The starting design was an antibody Fv, one heavy and one light variable domain, set against the Zmiz1_N domain-containing protein from Bilateria. Every structure and every effect on binding described here was computed from models, and nothing has been tested at the bench. Residues were numbered straight along each chain as shown, not by an antibody scheme. "Heavy" and "light" always mark the binder; the other residues are the target's.

The target sequence: MMGTAYEQHVQKNNERLICIQQALRDPRTFTAAAKELLEWCLDPRAFQEPFEANLIACLNVVSQVSKEDGFDLNLGCRLLSICANYREKFSPRYTGKTFVLFCDALHVFVRKLLIDYH
The starting design, heavy then light: VH: QVQLVQSGAEVKKTGSSVKVSCKASGYTFNDLKIHWVRQAPGQALEWMGHFTILVDYIKYNDKFKGRVTLTVDRSMSTAYMELSSLRSEDTAMYYCKTDTYYGDYWGQGTMVTVSS VL: DIVMTQSPDSLAVSLGERATINCKSSQSKPSEFSKSIDITWYQQKPGQPPKLLIYWDSARASGVPDRFSGSGSGTDFTLTISSLQAEDVAVYYCQNDNPGPLTFGQGTKVEIK

Predicted structure:
Amino acid sequence: MMGTAYEQHVQKNNERLICIQQALRDPRTFTAAAKELLEWCLDPRAFQEPFEANLIACLNVVSQVSKEDGFDLNLGCRLLSICANYREKFSPRYTGKTFVLFCDALHVFVRKLLIDYH
Amino acid sequence: QVQLVQSGAEVKKTGSSVKVSCKASGYTFNDLKIHWVRQAPGQALEWMGHFTILVDYIKYNDKFKGRVTLTVDRSMSTAYMELSSLRSEDTAMYYCKTDTYYGDYWGQGTMVTVSS
Amino acid sequence: DIVMTQSPDSLAVSLGERATINCKSSQSKPSEFSKSIDITWYQQKPGQPPKLLIYWDSARASGVPDRFSGSGSGTDFTLTISSLQAEDVAVYYCQNDNPGPLTFGQGTKVEIK
């Protein structure tokens, strides 16, 4: 029965992530969804499953906020810091695809920072 | 296995401040999220705030936001909670706690007594 | 904010009998992006910090005897002690354990009848 509680917990996390991802696609709910994702990923228990999906969601948010005028620098910095720590702690679990996404998100963020502060 | 050891009991006058320490061991300190929870005698547990050490993220209970300050000393693996402008109703046992991947852990508690 | 309400406030149960503690949340959703509340149960004895019993609604923490079980969903949750032992005399708390603020029930005192 320990497996059942764990399975239900993972299902709850997956459903939450799906709701967040849907909300990130709507400009009216994007900021609230991004903040919720940040708070979820700040919880050490989020280093459990679904680890890679959490990382991918954070990387997509960093990339998107970096492409927008007046982007939220603080949100981007905090999410990117979380992504770096996920990469460091759980690198054996990373796919090559995830590493490319991390590098791409970092590149887009740094490029936008240089443009906006140049 | 995480172990949290708190500073000793404090007796304070109204209007003063108290700073409670929580020294962590048995786990990487930067990976911890340290909550502070208090309990007045015979009362329920009350969450004050937490510090996510890895990224210096602090969240306060709005009830205490103006009076609570959470800090850490990474070199000493120690978290601190400072409560200012003490009132008699702040008399309580103050706990630090943390959540890890496989469980949570509590400090032994620090009794803070506030009197005129 | 989510309010956690326990019932009863106190409970007297004969040794070896079943004790049942209820916890009700004021909301079924902890945020606009979550569909359900995660519940944690604690045991607290006088002069001691709370001890984790149940997390994720029904998972027993390490070292917790099989007589403790958690159940429920939505807004209604239950802690059951199937056969009360002398060492189970304590105050029991439920907690909303979603990311962010922690909220605790007011507690239920369990005594031997």
């Amino acid at each position: 029965m320990m497996g059942t509680a764990y399975e239900q917990h993972v299902q709850k996390n997956n459903e939450r992530l799906i709701c967040i991802q849907q909300a990130l696609r709507d400009p009216r709910t994007f900021t609230a969804a991004a903040k919720e994702l940040l708070e979820w990923c700040l919880d050490p228990r989020a280093f459990q499953e679904p680890f890679e999906a959490n990382l991918i969601a954070c990387l997509n948010v960093v990339s998107q906020v970096s492409k927008e005028d007046g982007f939220d620098l603080n949100l981007g910095c905090r999410l990117l810091s979380i992504c770096a720590n996920y990469r460091e702690k759980f690198s054996p679990r990373y796919t090559g695809k995830t590493f490319v996404l991390f590098c791409d998100a970092l590149h887009v963020f740094v490029r936008k920072l240089l443009i906006d502060y140049h | 296995q995480v172990q949290l050891v708190q500073s000793g009991a404090e007796v304070k006058k109204t209007g003063s401040s108290v700073k409670v320490s929580c020294k962590a061991s048995g786990y990487t300190f930067n990976d911890l999220k340290i909550h502070w929870v208090r309990q007045a005698p015979g009362q329920a547990l009350e969450w004050m705030g937490h510090f996510t050490i890895l990224v210096d993220y602090i969240k306060y209970n709005d009830k205490f936001k103006g009076r609570v300050t959470l800090t850490v000393d990474r070199s000493m693996s120690t978290a601190y909670m400072e409560l200012s402008s003490l009132r008699s109703e702040d008399t309580a046992m103050y706990y630090c706690k943390t959540d890890t991947y496989y469980g949570d852990y509590w400090g032994q508690g620090t009794m803070v007594t506030v009197s005129s | 904010d989510i309010v956690m309400t326990q019932s009863p406030d106190s409970l007297a149960v004969s040794l070896g009998e079943r004790a049942t503690i209820n916890c009700k949340s004021s909301q079924s959703k902890p945020s606009e992006f979550s569909k359900s509340i995660d519940i944690t149960w604690y045991q607290q004895k006088p002069g001691q910090p709370p001890k984790l019993l149940i997390y994720w609604d029904s998972a027993r923490a390490s070292g917790v005897p099989d007589r403790f079980s958690g159940s429920g969903s939505g807004t209604d949750f239950t802690l059951t002690i199937s056969s009360l032992q002398a060492e189970d005399v304590a105050v029991y708390y439920c907690q909303n354990d979603n990311p962010g603020p922690l909220t605790f029930g007011q507690g239920t005192k369990v005594e031997i009848k």

In its model, the starting antibody lay across a largely helical face of the target. Heavy Asp31 paired its charge with the target's Lys89, and heavy Lys59 did the same with Glu39. Heavy Tyr57 hydrogen-bonded to Glu39 and covered Leu42 and Arg78. On the other side, light Phe33 sat among Cys19, Ile20, Ala23, Ala32 and Ala33, light Trp56 rested on Tyr6, His9 and Gln48, and light Asp38 and Asp57 both formed salt bridges with Lys12. Light Asp97 reached Arg45. This was the first template, and each variant was judged against the template of its moment.

We began in the heavy chain, with Thr52 to Ala, Thr100 to Ser, Tyr101 to Lys and Tyr102 to Asp. In this variant, the bond with the target was predicted to be far stronger than in the template. Ala52 kept Thr52's contact with Leu42. Tyr101 had rested on Gln48, while Lys101 only grazed Pro44. Position 100 stayed at the edge of Arg45, and position 102 had no steady contact before or after. What appeared was a salt bridge between the unchanged heavy Asp99 and Arg45, which may have helped, though four changes came together and none can be credited alone. All four were carried into the new template.

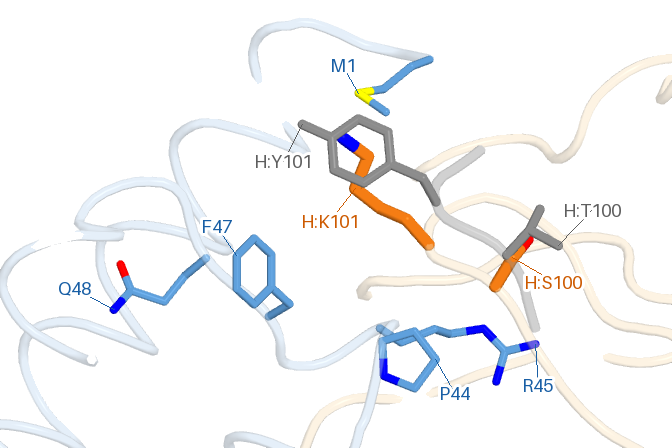
Heavy Tyr101 to Lys and Thr100 to Ser, with the old side chains in gray, the new in orange, and the target's Met1, Pro44, Arg45, Phe47 and Gln48 in blue. The close-ups each come from a single predicted structure, whose polar contacts are dashed; the text goes by what most predictions agree on, which may be fewer bonds.

Next came heavy Leu54 to Val with heavy Tyr57 to Arg. Were the binder to take on this pair, the predicted result would be a large loss of binding. In the template, Tyr57 lay over Leu38, Glu39, Leu42 and Arg78 and hydrogen-bonded to Glu39. Arg57 gained a salt bridge with Glu39, but it also came close to Arg78, and that meeting of like charges may have cost more than the salt bridge returned. Val54 held Asn85 but lost Leu54's contact with Ile82. Neighboring backbone hydrogen bonds to Arg78 disappeared too. The template stood.

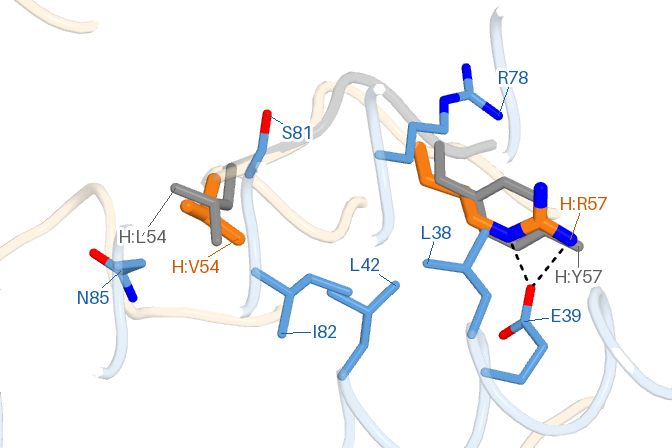
Heavy Tyr57 to Arg and Leu54 to Val, near the target's Leu38, Glu39, Leu42, Arg78, Ser81, Ile82 and Asn85.

The next variant combined heavy Lys33 to Pro, heavy Tyr57 to Val, heavy Gly103 to Asp and light Ser34 to Pro. Here's the takeaway for the set: binding was predicted to deteriorate badly. The model gave no dependable placement, so we can only ask what was at stake. Tyr57 had its hydrogen bond to Glu39 and its broad cover; light Ser34 hydrogen-bonded to Arg16; heavy Lys33 and Gly103 made only slight contacts. Valine is small and has no polar group in its side chain, so it probably could not stand in for Tyr57. The other three changes remain unseparated. The template was kept.

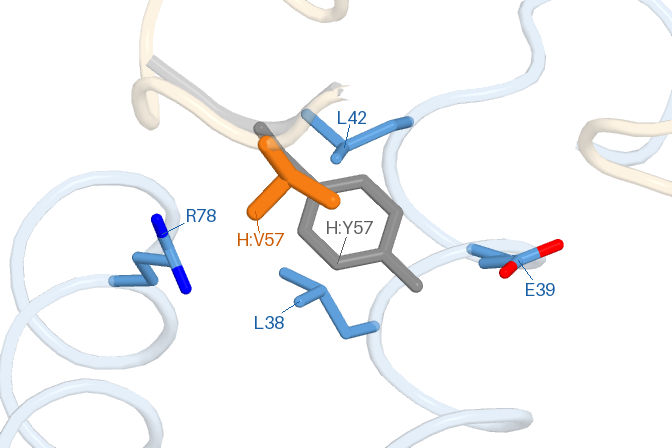
Heavy Tyr57 to Val, laid onto the earlier design's pose, beside the target's Leu38, Glu39, Leu42 and Arg78.

Then heavy Lys33 to Trp, heavy Asp104 to Trp, light Phe33 to Lys and light Asp97 to Trp. Annotation for this variant: strongly affinity-reducing, as predicted. The binder shifted on the target. Heavy Trp33 found Leu42, Asp43 and Pro44, and light Trp97 found His9, Arg45 and Ala46, but Asp97's salt bridge with Arg45 was gone. Heavy Trp104 touched nothing steadily. Light Phe33 had filled a pocket lined by Ile20 and three alanines, and Lys33 held no steady place there; a charged side chain probably suits such greasy surroundings poorly. The changes were not carried forward.

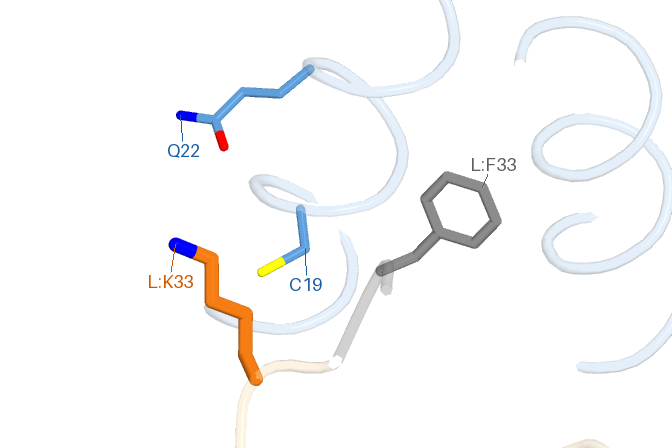
Light Phe33 to Lys, with the old binder laid onto the new pose, near the target's Cys19 and Gln22.

Four light-chain changes followed: Ser36 to Thr, Trp56 to Thr, Asn98 to Tyr and Pro99 to Trp. In this variant, the bond with the target was predicted to be far weaker than in the template. Again no trustworthy pose emerged. In the template, Trp56 covered Tyr6 and His9 and hydrogen-bonded to His9, while Pro99 sat on Glu39 and Trp40. Ser36 touched Lys12, and its backbone hydrogen-bonded to Arg16. Threonine is much smaller than tryptophan and has no ring, so position 56 may have lost cover, but the model cannot divide the blame. The template stayed.

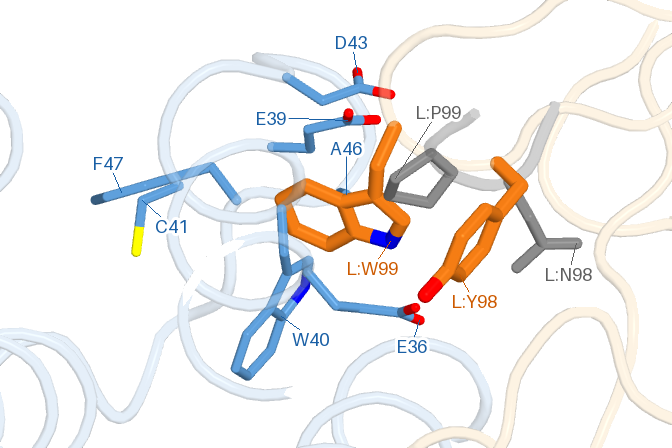
Light Pro99 to Trp and Asn98 to Tyr, laid onto the earlier design's pose, with the target's Glu36, Glu39, Trp40, Cys41, Asp43, Ala46 and Phe47.

Back in the heavy chain, Leu54 became Ile and Lys59 became Tyr. Were the binder to take on both, the predicted result would be a loss of binding. Ile54 made only slight contact with Asn85, where Leu54 had held both Ile82 and Asn85. Tyr59 still lay against Glu39, but without Lys59's positive charge it could not keep the salt bridge, a likely part of the cost. Tyr57 also let go of Glu39. Small gains elsewhere, such as heavy Val55 reaching Ile82, did not make up for it. Neither change was kept.

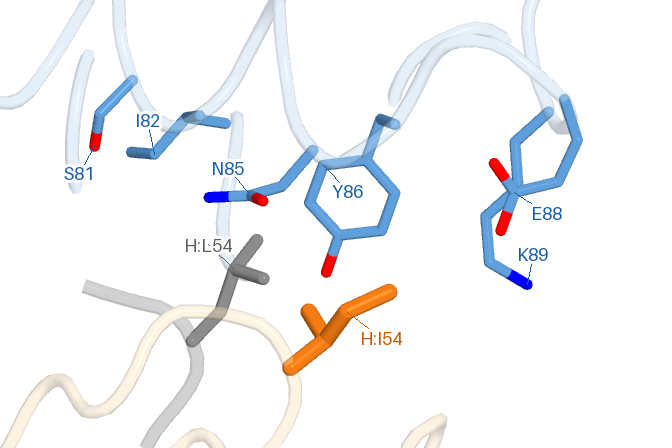
Heavy Leu54 to Ile, near the target's Ser81, Ile82, Asn85, Tyr86, Glu88 and Lys89.

A light-chain pair came next, Ser58 to Ala and Pro99 to Val. Here's the takeaway: binding was predicted to hold about steady. Ser58 had only brushed Ala5 and Gln8, and Ala58 still brushed Ala5. Val99 kept Pro99's contacts with Glu39 and Trp40 and added Glu36. Both are small, nonpolar side chains, which may be why the swap made so little difference. With no gain to show, the pair was set aside.

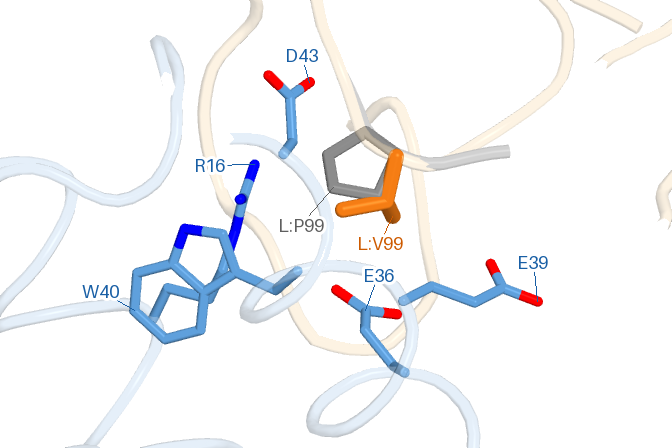
Light Pro99 to Val, with the target's Arg16, Glu36, Glu39, Trp40 and Asp43.

The next variant joined heavy Tyr57 to Asp with light Phe33 to Leu, Asp38 to His and Trp56 to Asn. Annotation: strongly affinity-reducing, by prediction. No reliable pose survived. All four positions had been busy in the template: Tyr57 on Glu39 and its neighbors, Phe33 in its pocket, Asp38 in salt bridges with Lys12 and Arg16, Trp56 on Tyr6 and His9. One plausible contributor was Asp57, which would place a negative charge near Glu39. The template was unchanged.

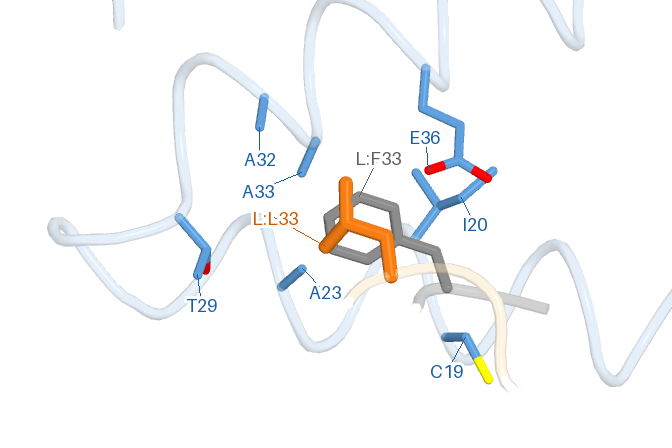
Light Phe33 to Leu, among the target's Cys19, Ile20, Ala23, Thr29, Ala32, Ala33 and Glu36.

Four milder light-chain changes were then combined: Glu32 to Asp, Ser34 to Asn, Ser58 to Thr and Asn98 to Ser. In this variant, the bond with the target was predicted to be weaker than in the template. Asn34 still lay against Arg16 but lost Ser34's hydrogen bond to it, perhaps part of the cost. Ser98 gave up a slight touch on Arg16, and Thr58 one on Gln8. Position 32 had no steady contact either way. These are small losses, and they explain the result only partly. The changes were dropped.

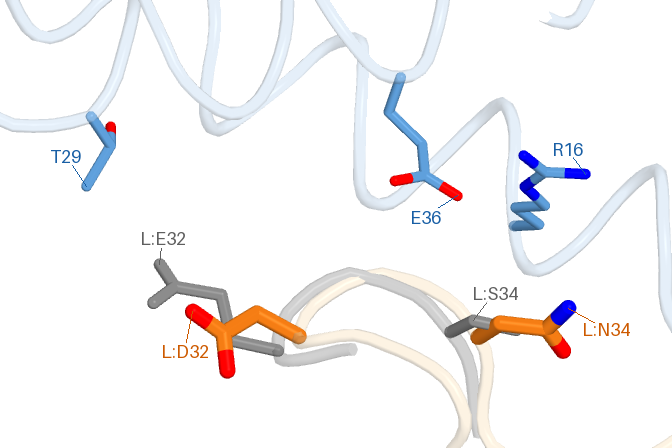
Light Ser34 to Asn and Glu32 to Asp, near the target's Arg16, Thr29 and Glu36.

Light Phe33 to Met was paired with light Trp56 to Thr. Were the binder to take on the two, the predicted result would be a loss of binding. Met33 touched the same five residues as Phe33: Ile20, Ala23, Ala32, Ala33 and Glu36. Thr56 kept the hydrogen bond to His9 but no longer reached Tyr6, as one might expect from a much smaller side chain. Farther off, heavy Asp99 lost its salt bridge with Arg45. The pair cannot be split, and the template remained.

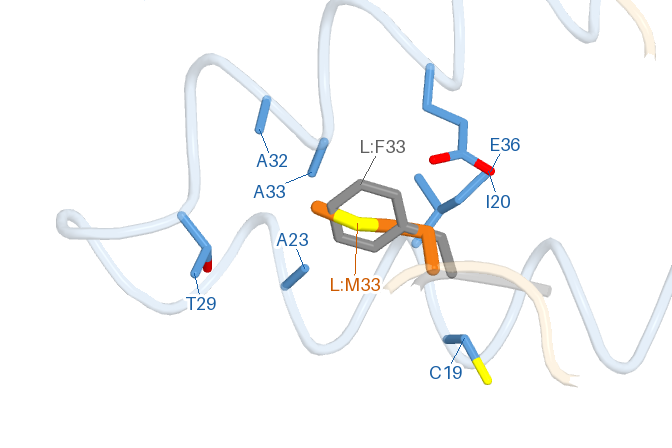
Light Phe33 to Met, with the target's Cys19, Ile20, Ala23, Thr29, Ala32, Ala33 and Glu36.

Then light Ile37 to Val and light Tyr55 to Lys. Here's the takeaway: binding was predicted to deteriorate. Val37 preserved the backbone hydrogen bond to Lys12. Tyr55, a framework residue, had lain against Arg45, and Lys55 made no steady contact; two positive charges would tend to repel, which may be why. Heavy Tyr57 also lost its hydrogen bond to Glu39 and its contact with Arg78. Neither change went forward.

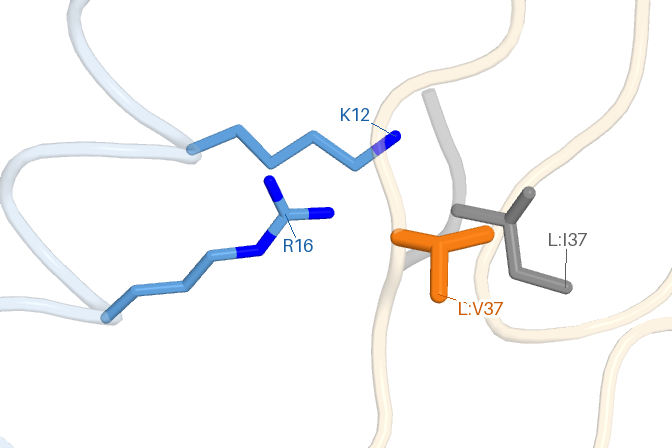
Light Ile37 to Val, beside the target's Lys12 and Arg16.

The next variant put together heavy Gly103 to Ser and light Pro99 to Phe. Annotation: affinity-enhancing, by prediction. Pro99 had touched Glu39 and Trp40. Phe99 held both and added Arg16, Asp43 and Ala46, a spread that probably reflects its larger, aromatic side chain. The backbone of Ser103 hydrogen-bonded to Arg45, as did the backbones of heavy Ser100 and Lys101, and heavy Lys33 formed a salt bridge with Asp43. The two changes were not tested apart. Both were carried into the new template.

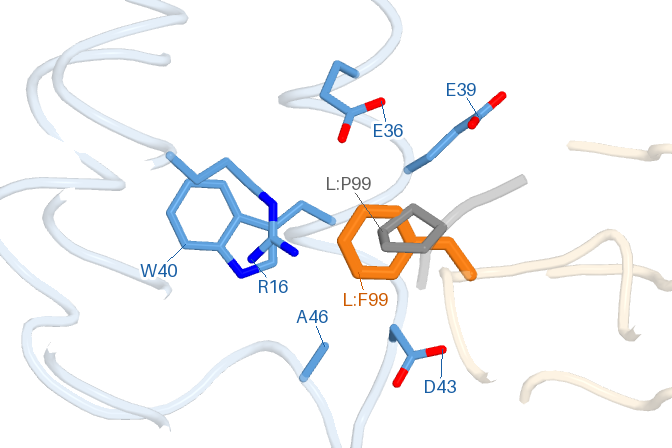
Light Pro99 to Phe, near the target's Arg16, Glu36, Glu39, Trp40, Asp43 and Ala46.

Onto that template went heavy Tyr27 to Glu, heavy Tyr57 to Lys, heavy Lys101 to Ile and light Ser34 to Asp. In this variant, the bond with the target was predicted to be far weaker than in the template. The pose could not be trusted. Tyr57 was again the position with most to lose, and Lys57 would bring a positive charge toward Arg78, a possible source of strain. Lys101 had been resting on Gln48, while Tyr27 and light Ser34 had made only slight contacts. The contacts cannot say which change mattered most. The template held.

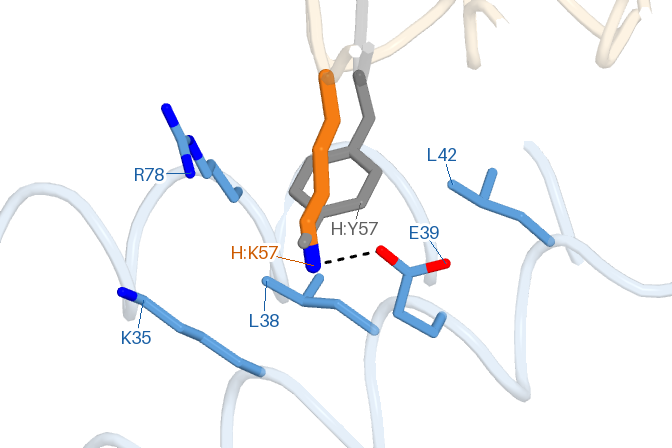
Heavy Tyr57 to Lys, with the target's Lys35, Leu38, Glu39, Leu42 and Arg78.

Heavy Lys101 to Arg was tried with light Ser36 to Arg. Were the binder to take on both, the predicted result would be essentially no change in binding. Arg101 kept the backbone hydrogen bond to Arg45 and the contact with Gln48, and added Tyr6. Light Arg36 formed a salt bridge with Glu15 but also lay against Lys12, so attraction and repulsion may have roughly cancelled. The template was left as it was.

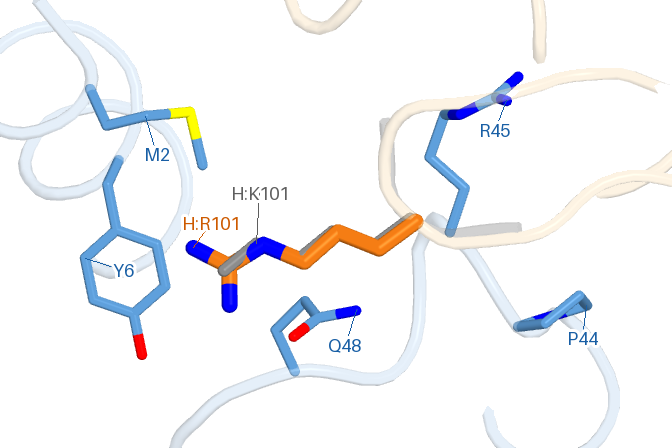
Heavy Lys101 to Arg, near the target's Met2, Tyr6, Pro44, Arg45 and Gln48.

Next, heavy Ser103 to Asp joined light Asp57 to Asn, Ser58 to Asp and Phe99 to Tyr. Here's the takeaway: binding was predicted to deteriorate badly. Asp103 kept its backbone hydrogen bond to Arg45, and Asp58 settled on Ala5. But Asn57, being uncharged, lost the salt bridge with Lys12, a probable cost. Tyr99 hydrogen-bonded to Arg16 yet gave up Glu39, Trp40, Asp43 and Ala46, and heavy Lys33 lost its salt bridge with Asp43. Nothing was carried forward.

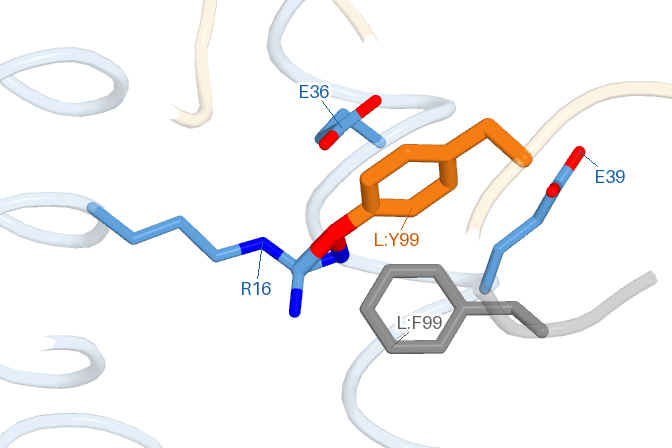
Light Phe99 to Tyr, with the old binder laid onto the new pose, beside the target's Arg16, Glu36 and Glu39.

Heavy Lys33 to Asn then came with light Lys35 to Trp. Annotation: strongly affinity-reducing, as predicted. Asn33 moved onto Pro44 and, having no charge, lost the salt bridge with Asp43, which may account for some of the drop. Light Trp35 touched Cys19 as slightly as Lys35 had. Heavy Val55 lost its backbone hydrogen bond to Arg78, and Tyr57 its contact with Leu38. The template stood.

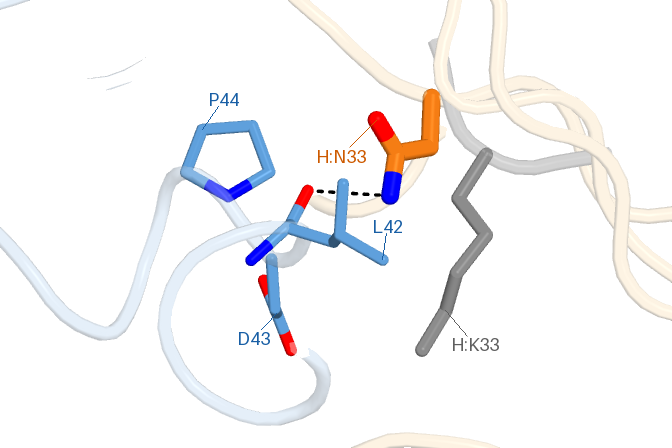
Heavy Lys33 to Asn, near the target's Leu42, Asp43 and Pro44.

Another variant took heavy Asp31 to Lys, heavy Ala52 to Ile, heavy Asp102 to Tyr and light Phe99 to Pro. In this variant, the bond with the target was predicted to be far weaker than in the template. Lys31 could not pair with Lys89, since both are positive, and that is a likely part of the loss. Ile52 kept Leu42 and added Glu39, and Tyr102 stayed at the fringe of Arg45. Pro99 touched only Glu36. New contacts with Arg16 from light Ser34, Ser36 and Asp38 did not rescue the variant, and it was discarded.

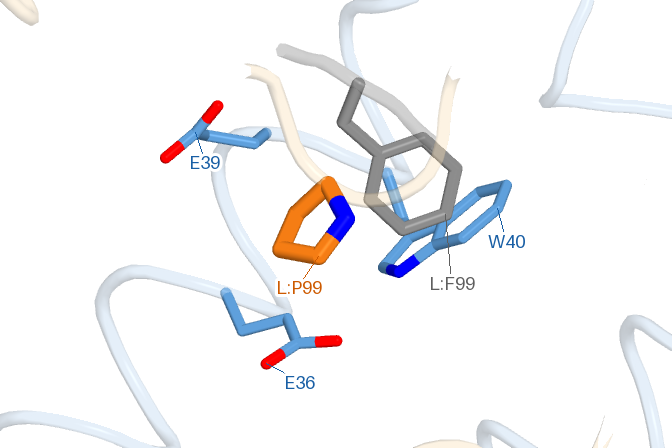
Light Phe99 to Pro, with the old binder laid onto the new pose, near the target's Glu36, Glu39 and Trp40.

That left the template with heavy Ala52, Ser100, Lys101, Asp102 and Ser103, and light Phe99, as the best design overall, predicted to bind far better than the start.

The best design, heavy then light: VH: QVQLVQSGAEVKKTGSSVKVSCKASGYTFNDLKIHWVRQAPGQALEWMGHFAILVDYIKYNDKFKGRVTLTVDRSMSTAYMELSSLRSEDTAMYYCKTDSKDSDYWGQGTMVTVSS VL: DIVMTQSPDSLAVSLGERATINCKSSQSKPSEFSKSIDITWYQQKPGQPPKLLIYWDSARASGVPDRFSGSGSGTDFTLTISSLQAEDVAVYYCQNDNFGPLTFGQGTKVEIK

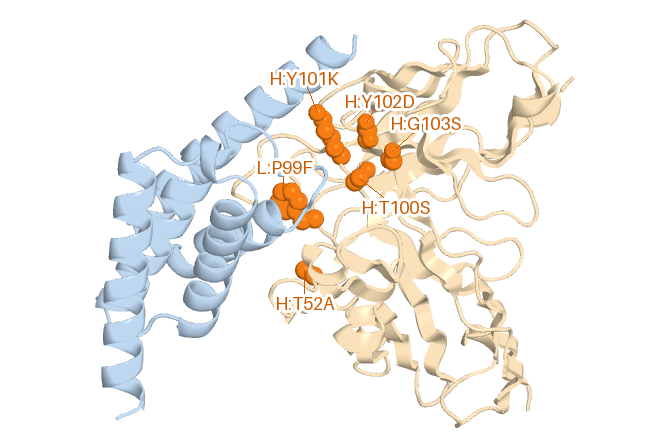
The whole complex, target in pale blue and binder in pale orange, with the side chains that differ from the start as orange spheres.

So what does this target want from a binder? The predictions favor a tyrosine at heavy 57, over Leu38, Glu39, Leu42 and Arg78. Arginine, lysine, aspartate and valine all appeared there in much weaker variants, though always in company. Around it they favor matched charges: heavy Asp31 for Lys89, heavy Lys59 for Glu39, heavy Lys33 for Asp43, heavy Asp99 for Arg45, and light Asp38 and Asp57 for Lys12. Reversing or removing such a charge is best avoided, although no one of these pairs was tested alone.

On the light side, they favor an aromatic Phe33 in the pocket of Ile20 and the alanines, and a broad Trp56 over Tyr6 and His9. Every smaller or charged replacement there came in a weaker variant. Light 99 seems to want phenylalanine against Trp40: proline and valine were about equal in the earlier template, while tyrosine, tryptophan and a return to proline came only in losing combinations. Heavy Leu54 looks worth keeping for Ile82 and Asn85. There is more freedom at heavy 101, where lysine and arginine scarcely differed, and at light 58, where alanine was tolerated. The shortest advice the predictions support is to keep the greasy pocket filled, answer each charge with its opposite, and leave heavy Tyr57 in place.